Redesigning a minibinder for an AbiV family protein

Our target is an AbiV family abortive infection protein from Bacillales.

Target sequence: MIRSLFEMHWQYYVSIESMLRKTNQYVTHSNKNKAVYSDEFASIILLSCSELDSLLKQLCINYNVQSKGSYFNMKDYAPLIEKYSLNDFGLSTDIRVMNDNGILLFPFKDIDATKPYANLKWWKDYQSIKHDRIKNVTKGNLLNAISSVAAQFTILWSLTEFIDESQGREYIRKNYWSDYWIPVV

Starting binder sequence: GFSEKEIFKIRRNYRIYREYLDYRDDRYYRYNRGSPYYRYYRYYRGRPGRFDEIRRLYRAVEAEEAA

Every structure and binding effect here comes from computation, and none has been measured.

We begin with the starting binder as our template and make two replacements, p.Tyr37Leu and p.Tyr44Asn, both in its third helix. Tyr37 rests against the target's Lys174. Tyr44 lies against the target's terminal residue, Val185, and hydrogen bonds to the backbone there and at Pro183. After these replacements, the binder is predicted to lose affinity relative to the template. Leu37 finds no lasting partner, and Asn44 only grazes the target's tail. Asparagine can form hydrogen bonds, but it is probably too short to reach where tyrosine does. We keep the template.

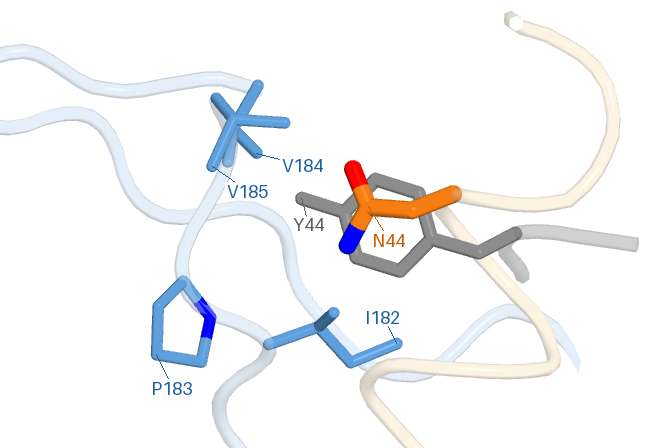
Here is p.Tyr44Asn beside target residues Ile182 to Val185, with the old side chain gray, the new one orange and the target's residues blue. These views use one predicted model apiece and draw its polar contacts as dashes; some don't hold up in repeat predictions, and the text doesn't count them.

Now we pair p.Tyr44Asn with p.Tyr31Asp. Tyr44 holds the tail, as before, while Tyr31, in the second helix, has no steady contact with the target. In the prediction, the binder bearing this pair sticks to the target less well than the template. Asp31 makes no contact either, Asn44 again just brushes the tail, and the binder's Arg12 and Arg15 come away from the target's Trp157. Both variants share Asn44, which makes it a suspect, although neither tests it alone.

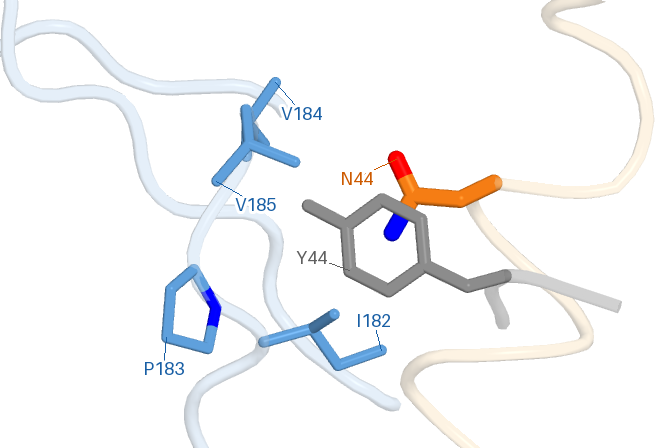
This view shows p.Tyr44Asn with the target's Ile182, Pro183, Val184 and Val185.

Let's take p.Tyr37Leu by itself, removing the ring that leans on the target's Lys174. What this replacement does, basically, is leave predicted binding about as it was, so the template stays. Leu37 settles against the target's Trp177, apparently trading one modest contact for another. That suggests the loss in our first variant comes mainly from position 44.

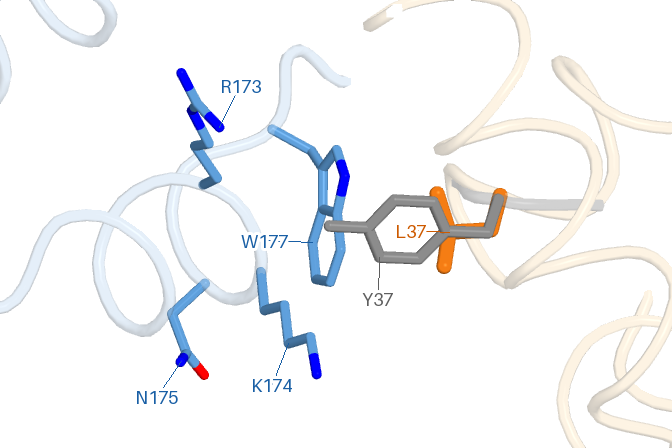
We see p.Tyr37Leu near the target's Arg173, Lys174, Asn175 and Trp177.

Next we combine p.Tyr37Leu, again giving up the tyrosine against the target's Lys174, with p.Asp22Glu, at a binder position that has no regular partner. According to the structural model, the pair leaves binding essentially unaffected. Leu37 again meets the target's Trp177, and Glu22 stays out of contact. A slightly longer acid with nothing to touch presumably makes little difference. Neither replacement is kept.

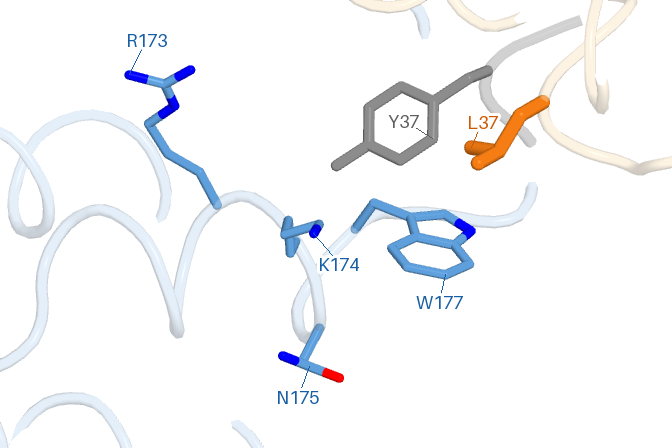
The target's Arg173, Lys174, Asn175 and Trp177 are drawn around p.Tyr37Leu.

Consider p.Lys5Tyr together with p.Tyr37Glu. Lys5, in the binder's first helix, lies against the target's Glu82, and Tyr37 against its Lys174. When it comes to this pair, predicted binding gets much worse. Tyr5 shifts to the target's Lys83 and Ser85, while Glu37 forms no stable contact, despite the positive target residues nearby. Removing a positive charge beside an acidic residue could be costly, and so could putting an acid in place of a ring, but we cannot separate the two.

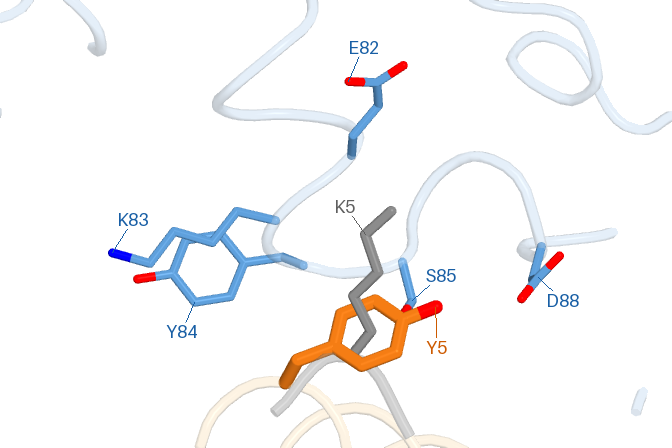
This is p.Lys5Tyr with the target's Glu82, Lys83, Tyr84, Ser85 and Asp88.

With p.Arg39Ala we cut back a busy side chain in the third helix. Arg39 forms a salt bridge with the target's Asp94, lies against Asp179 and hydrogen bonds to the backbone of Ser178. After this replacement, the binder is expected to show about the same affinity as the template, which we retain. Ala39 simply touches the target's Ile182. Perhaps the arginine's polar contacts only just repay the cost of shedding water and fixing a flexible side chain in place.

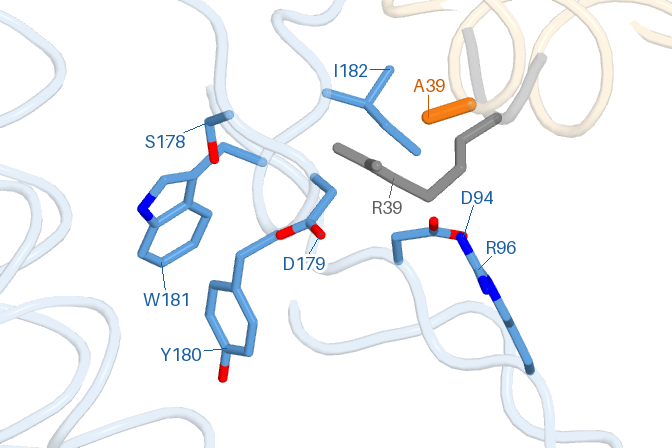
Around p.Arg39Ala are the target's Asp94, Arg96 and Ser178 to Ile182.

We try another arginine with p.Arg12Phe. In the first helix, Arg12 lies against the target's Phe89 and Trp157 and hydrogen bonds to the backbone of Ser85. The binder bearing this replacement is predicted to stick far worse than the template. No reliable bound arrangement emerges, so we cannot read off new contacts. The likely lesson is that this site needs both the long stem of arginine against the rings and its polar tip at the backbone. Phenylalanine is rigid, and its ring cannot donate that hydrogen bond.

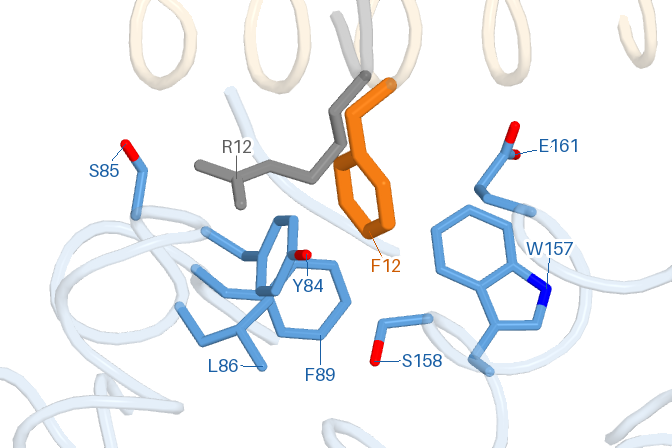
Here p.Arg12Phe appears with the target's Tyr84, Ser85, Leu86, Phe89, Trp157, Ser158 and Glu161.

One helical turn along comes p.Ile16Val. Ile16 sits against a hydrophobic patch made of the target's Trp157, Pro183 and Val185. What this replacement does, basically, is leave modelled binding where it was. Val16 gives up Pro183 but keeps the other contacts, so a slightly smaller branched side chain seems sufficient. The template keeps its isoleucine.

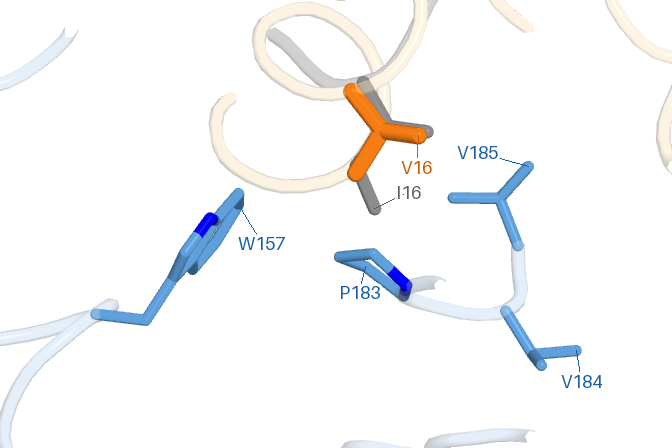
We see p.Ile16Val beside the target's Trp157, Pro183, Val184 and Val185.

In the same helix we make p.Asn13Gln, lengthening a side chain that touches the target's Val185. According to the structural model, this replacement increases binding to the target. Gln13 still touches Val185, and new contacts appear elsewhere: the binder's Phe51 meets Val185, its Tyr44 meets Ile182, and its Arg39 meets Tyr180. The extra methylene may let the binder settle more closely around the target's tail, and glutamine also generally suits a helix better than asparagine. This variant becomes our template.

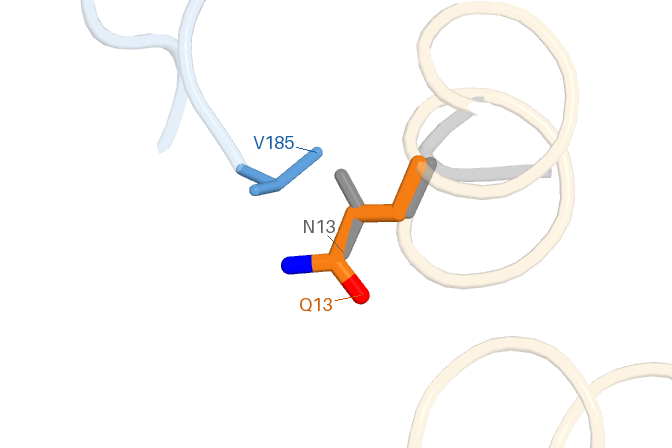
The target's Val185 is drawn next to p.Asn13Gln.

On that template we try p.Tyr44His with p.Arg50Leu. Tyr44 now packs against the target's Ile182 and Val185 while keeping its backbone hydrogen bonds, and Arg50, in the fourth helix, only lightly touches Val185. When it comes to these replacements, predicted binding gets worse. Leu50 does pack against Val185, but His44 merely skims the tail, without the hydrogen bonds. The smaller ring may fall short of the backbone, though either replacement could contribute.

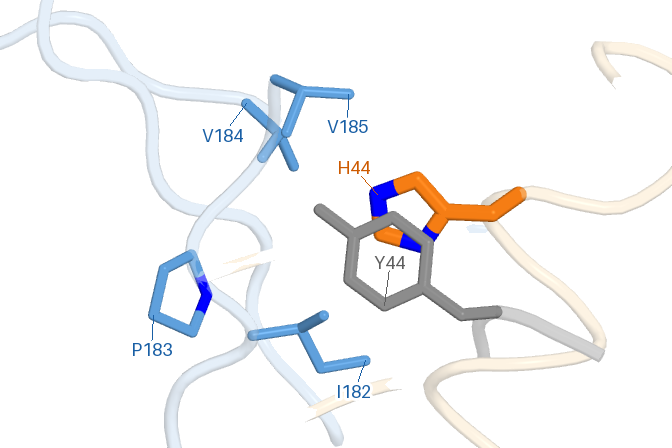
This view places p.Tyr44His beside the target's Ile182 to Val185.

Also in the fourth helix is p.Phe51Leu, which changes a ring that rests on the target's Val185. After this replacement, the binder shows a computed loss in affinity relative to the template. Leu51 makes no lasting contact, and the binder's Arg39 and Tyr44 lose their recently gained contacts with the target's Tyr180 and Ile182. Leucine is hydrophobic too, but it seems to lack the reach and breadth needed here.

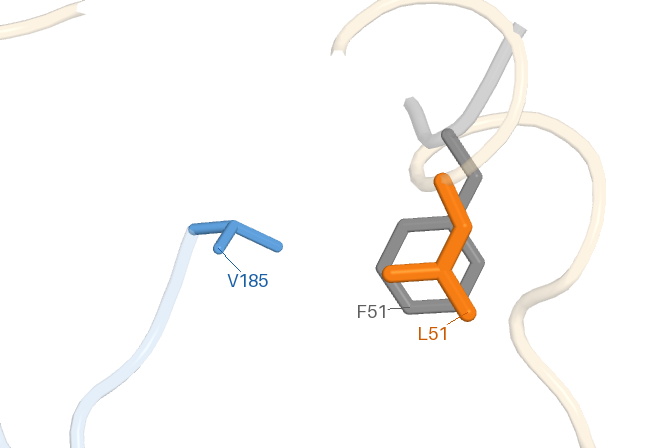
Here is p.Phe51Leu with the target's Val185.

Now we pair p.Ser35His with p.Tyr44His. Ser35 is in a binder loop with no steady partner, and Tyr44 grips the target's Ile182, Pro183 and Val185. The binder bearing this pair is expected to stick less well than the template. His35 finds nothing to hold, and His44 keeps only some packing against Val185. Once more the backbone hydrogen bonds are missing, which points toward position 44 without clearing position 35.

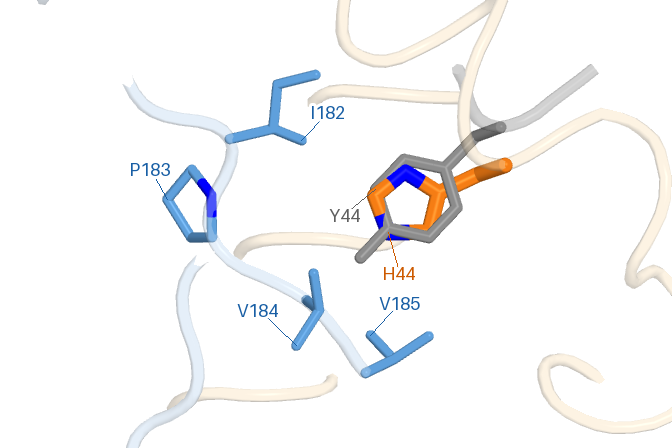
The target's Ile182, Pro183, Val184 and Val185 accompany p.Tyr44His.

We return to position 13 with p.Gln13Arg, where the glutamine lies against the target's Val185. What this replacement does, basically, is reduce predicted binding. Arg13 still touches Val185, but the binder's Arg39 and Tyr44 let go of the target's Tyr180 and Ile182. So extra length alone is not the answer. Of the three side chains tried, the neutral one of intermediate size seems to fit best, although the local contact does not tell us why.

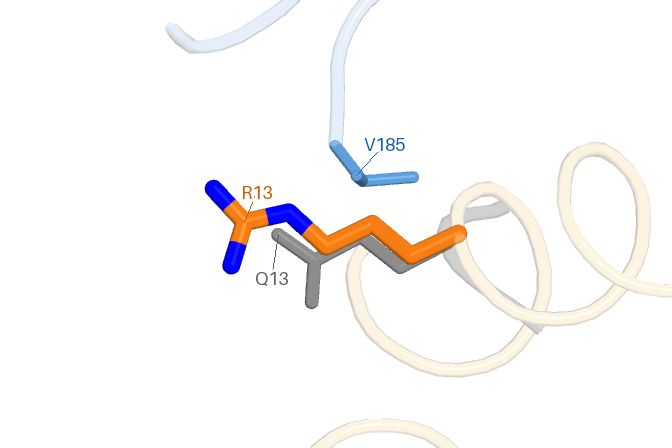
We see p.Gln13Arg next to the target's Val185.

The next variant carries p.Gly34Asp, in the loop before the third helix, and p.Glu53Arg, in the fourth helix. Neither original residue has a steady contact with the target. According to the structural model, the pair increases binding. Asp34 makes a backbone hydrogen bond to the target's Trp177, and the binder's Tyr29 and Ser35 now pack against that tryptophan. Arg53 just brushes the target's Val185, while the binder's Lys9 loses its salt bridge to the target's Asp88.

Replacing a flexible glycine may steady the loop against Trp177, and exchanging an acid for a base may suit the carboxylate at the end of the target chain. Neither replacement is tested alone, so the credit belongs to the pair. We carry both into the new template.

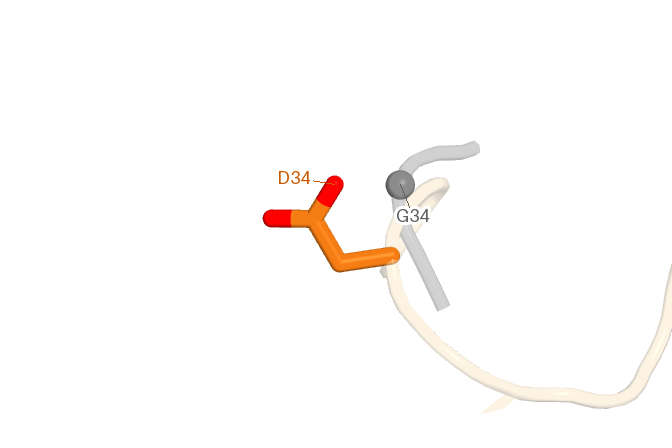
This close-up shows p.Gly34Asp, with no target residue near enough to be drawn.

From there we make p.Tyr40Ile and p.Arg50Leu. Tyr40, in the third helix, covers the target's Ile182 and Pro183. In this template, Arg50 both packs against the target's Val185 and hydrogen bonds to its backbone. When it comes to this pair, modelled binding gets worse. Ile40 keeps Ile182 but loses Pro183, Leu50 packs without the hydrogen bond, and the binder's Tyr29 and Asp34 release the target's Trp177. Each replacement removes a contact with the tail, so either could matter.

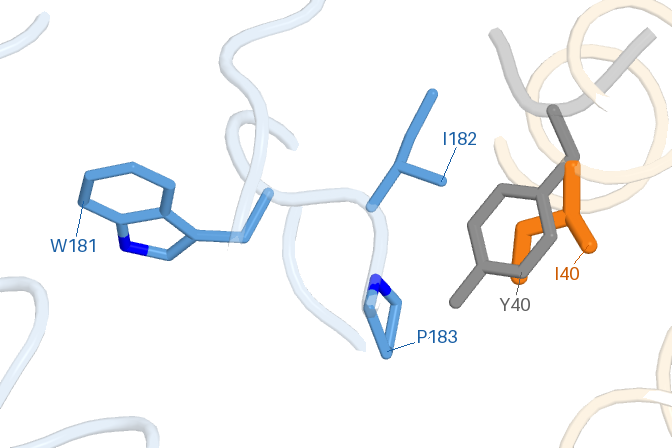
Here p.Tyr40Ile sits by the target's Trp181, Ile182 and Pro183.

Let's look at p.Arg50Leu alone, changing just the arginine that holds the target's Val185. After this replacement, the binder is predicted to show a loss in affinity. Leu50 still packs against Val185, but its side chain has no way to bond to the backbone, and that probably matters. The binder's contacts around the target's Trp177 also disappear, and salt bridges regained by its Lys9 and Arg39 do not compensate. This replacement could account for the previous result, leaving the effect of Ile40 uncertain.

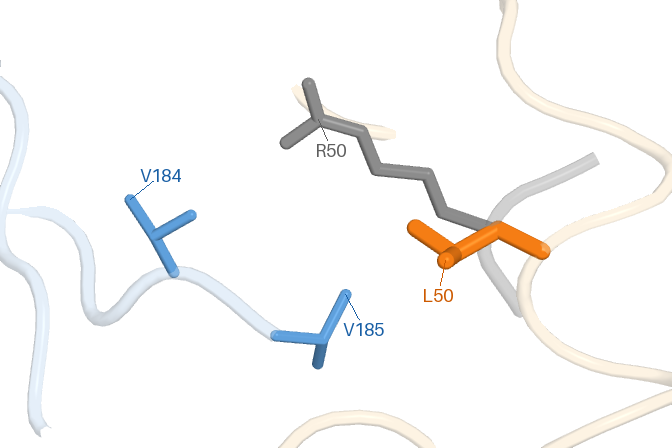
The target's Val184 and Val185 are shown with p.Arg50Leu.

We also take p.Tyr44His alone, replacing the ring that packs on the target's Ile182 and Val185 and bonds to the tail's backbone. The binder bearing it is predicted to stick far worse than the template. His44 keeps a hydrogen bond to the backbone of the target's Pro183, but loses the one to Val185 along with the packing. The binder's Gln13 also leaves Val185, and its Tyr29 and Asp34 leave the target's Trp177. Tyrosine's combination of a broad ring and a far-reaching hydroxyl appears to be what this site needs.

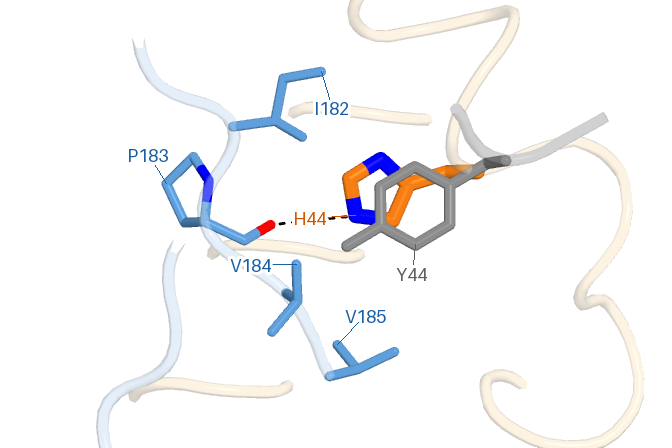
This is p.Tyr44His alongside the target's Ile182 to Val185.

Now we put p.Phe51Leu into the current template, where Phe51 still rests on the target's Val185. What this replacement does, basically, is sharply reduce predicted binding. Leu51 hardly reaches Val185, and the binder's Tyr29, Asp34 and Ser35 all lose the target's Trp177. As on the earlier template, leucine seems too small. The distant losses suggest that the fit around Val185 helps position the rest of the binder.

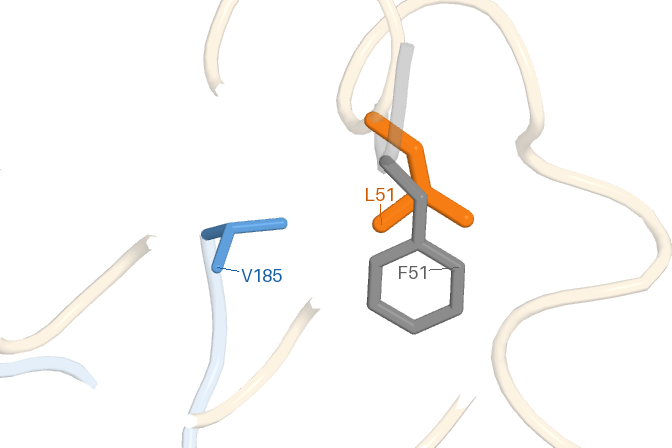
We see p.Phe51Leu near the target's Val185.

The best design overall, then, carries p.Asn13Gln, p.Gly34Asp and p.Glu53Arg. It is predicted to bind far better than the starting binder, and its interface is modelled with confidence.

Final binder sequence: GFSEKEIFKIRRQYRIYREYLDYRDDRYYRYNRDSPYYRYYRYYRGRPGRFDRIRRLYRAVEAEEAA

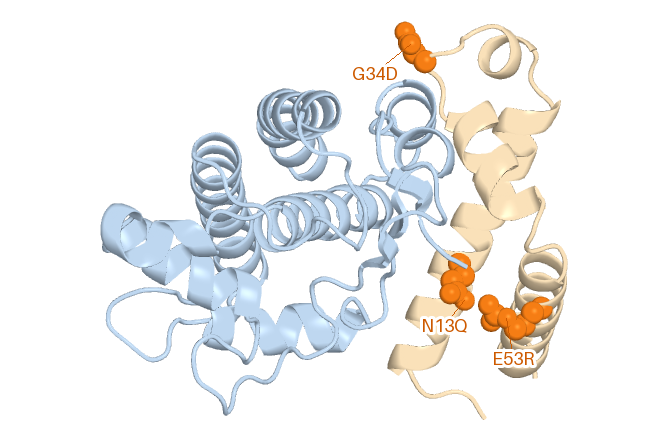
The whole final complex shows the target in pale blue and the binder in pale orange, with side chains that differ from the start as orange spheres.

So what does this target want? The predictions favor a binder that closes around its tail, from Ile182 to Val185, combining hydrophobic packing with hydrogen bonds to the backbone. On the binder, that means tyrosine at 44, phenylalanine at 51, arginine at 50, glutamine at 13 and a branched hydrophobic residue, isoleucine or valine, at 16. They also favor arginine at 12, where it reaches the target's backbone beside Phe89 and Trp157, and Asp34 together with Arg53, a pairing that comes with a closer hold on the target's Trp177.

There appears to be more freedom at binder position 39, which accepts alanine, and at 37, which accepts leucine. The predictions argue against smaller side chains at 44 and 51, against trading the arginines at 12 and 50 for the hydrophobic residues tried there, against arginine at 13, and against combining Tyr5 with Glu37.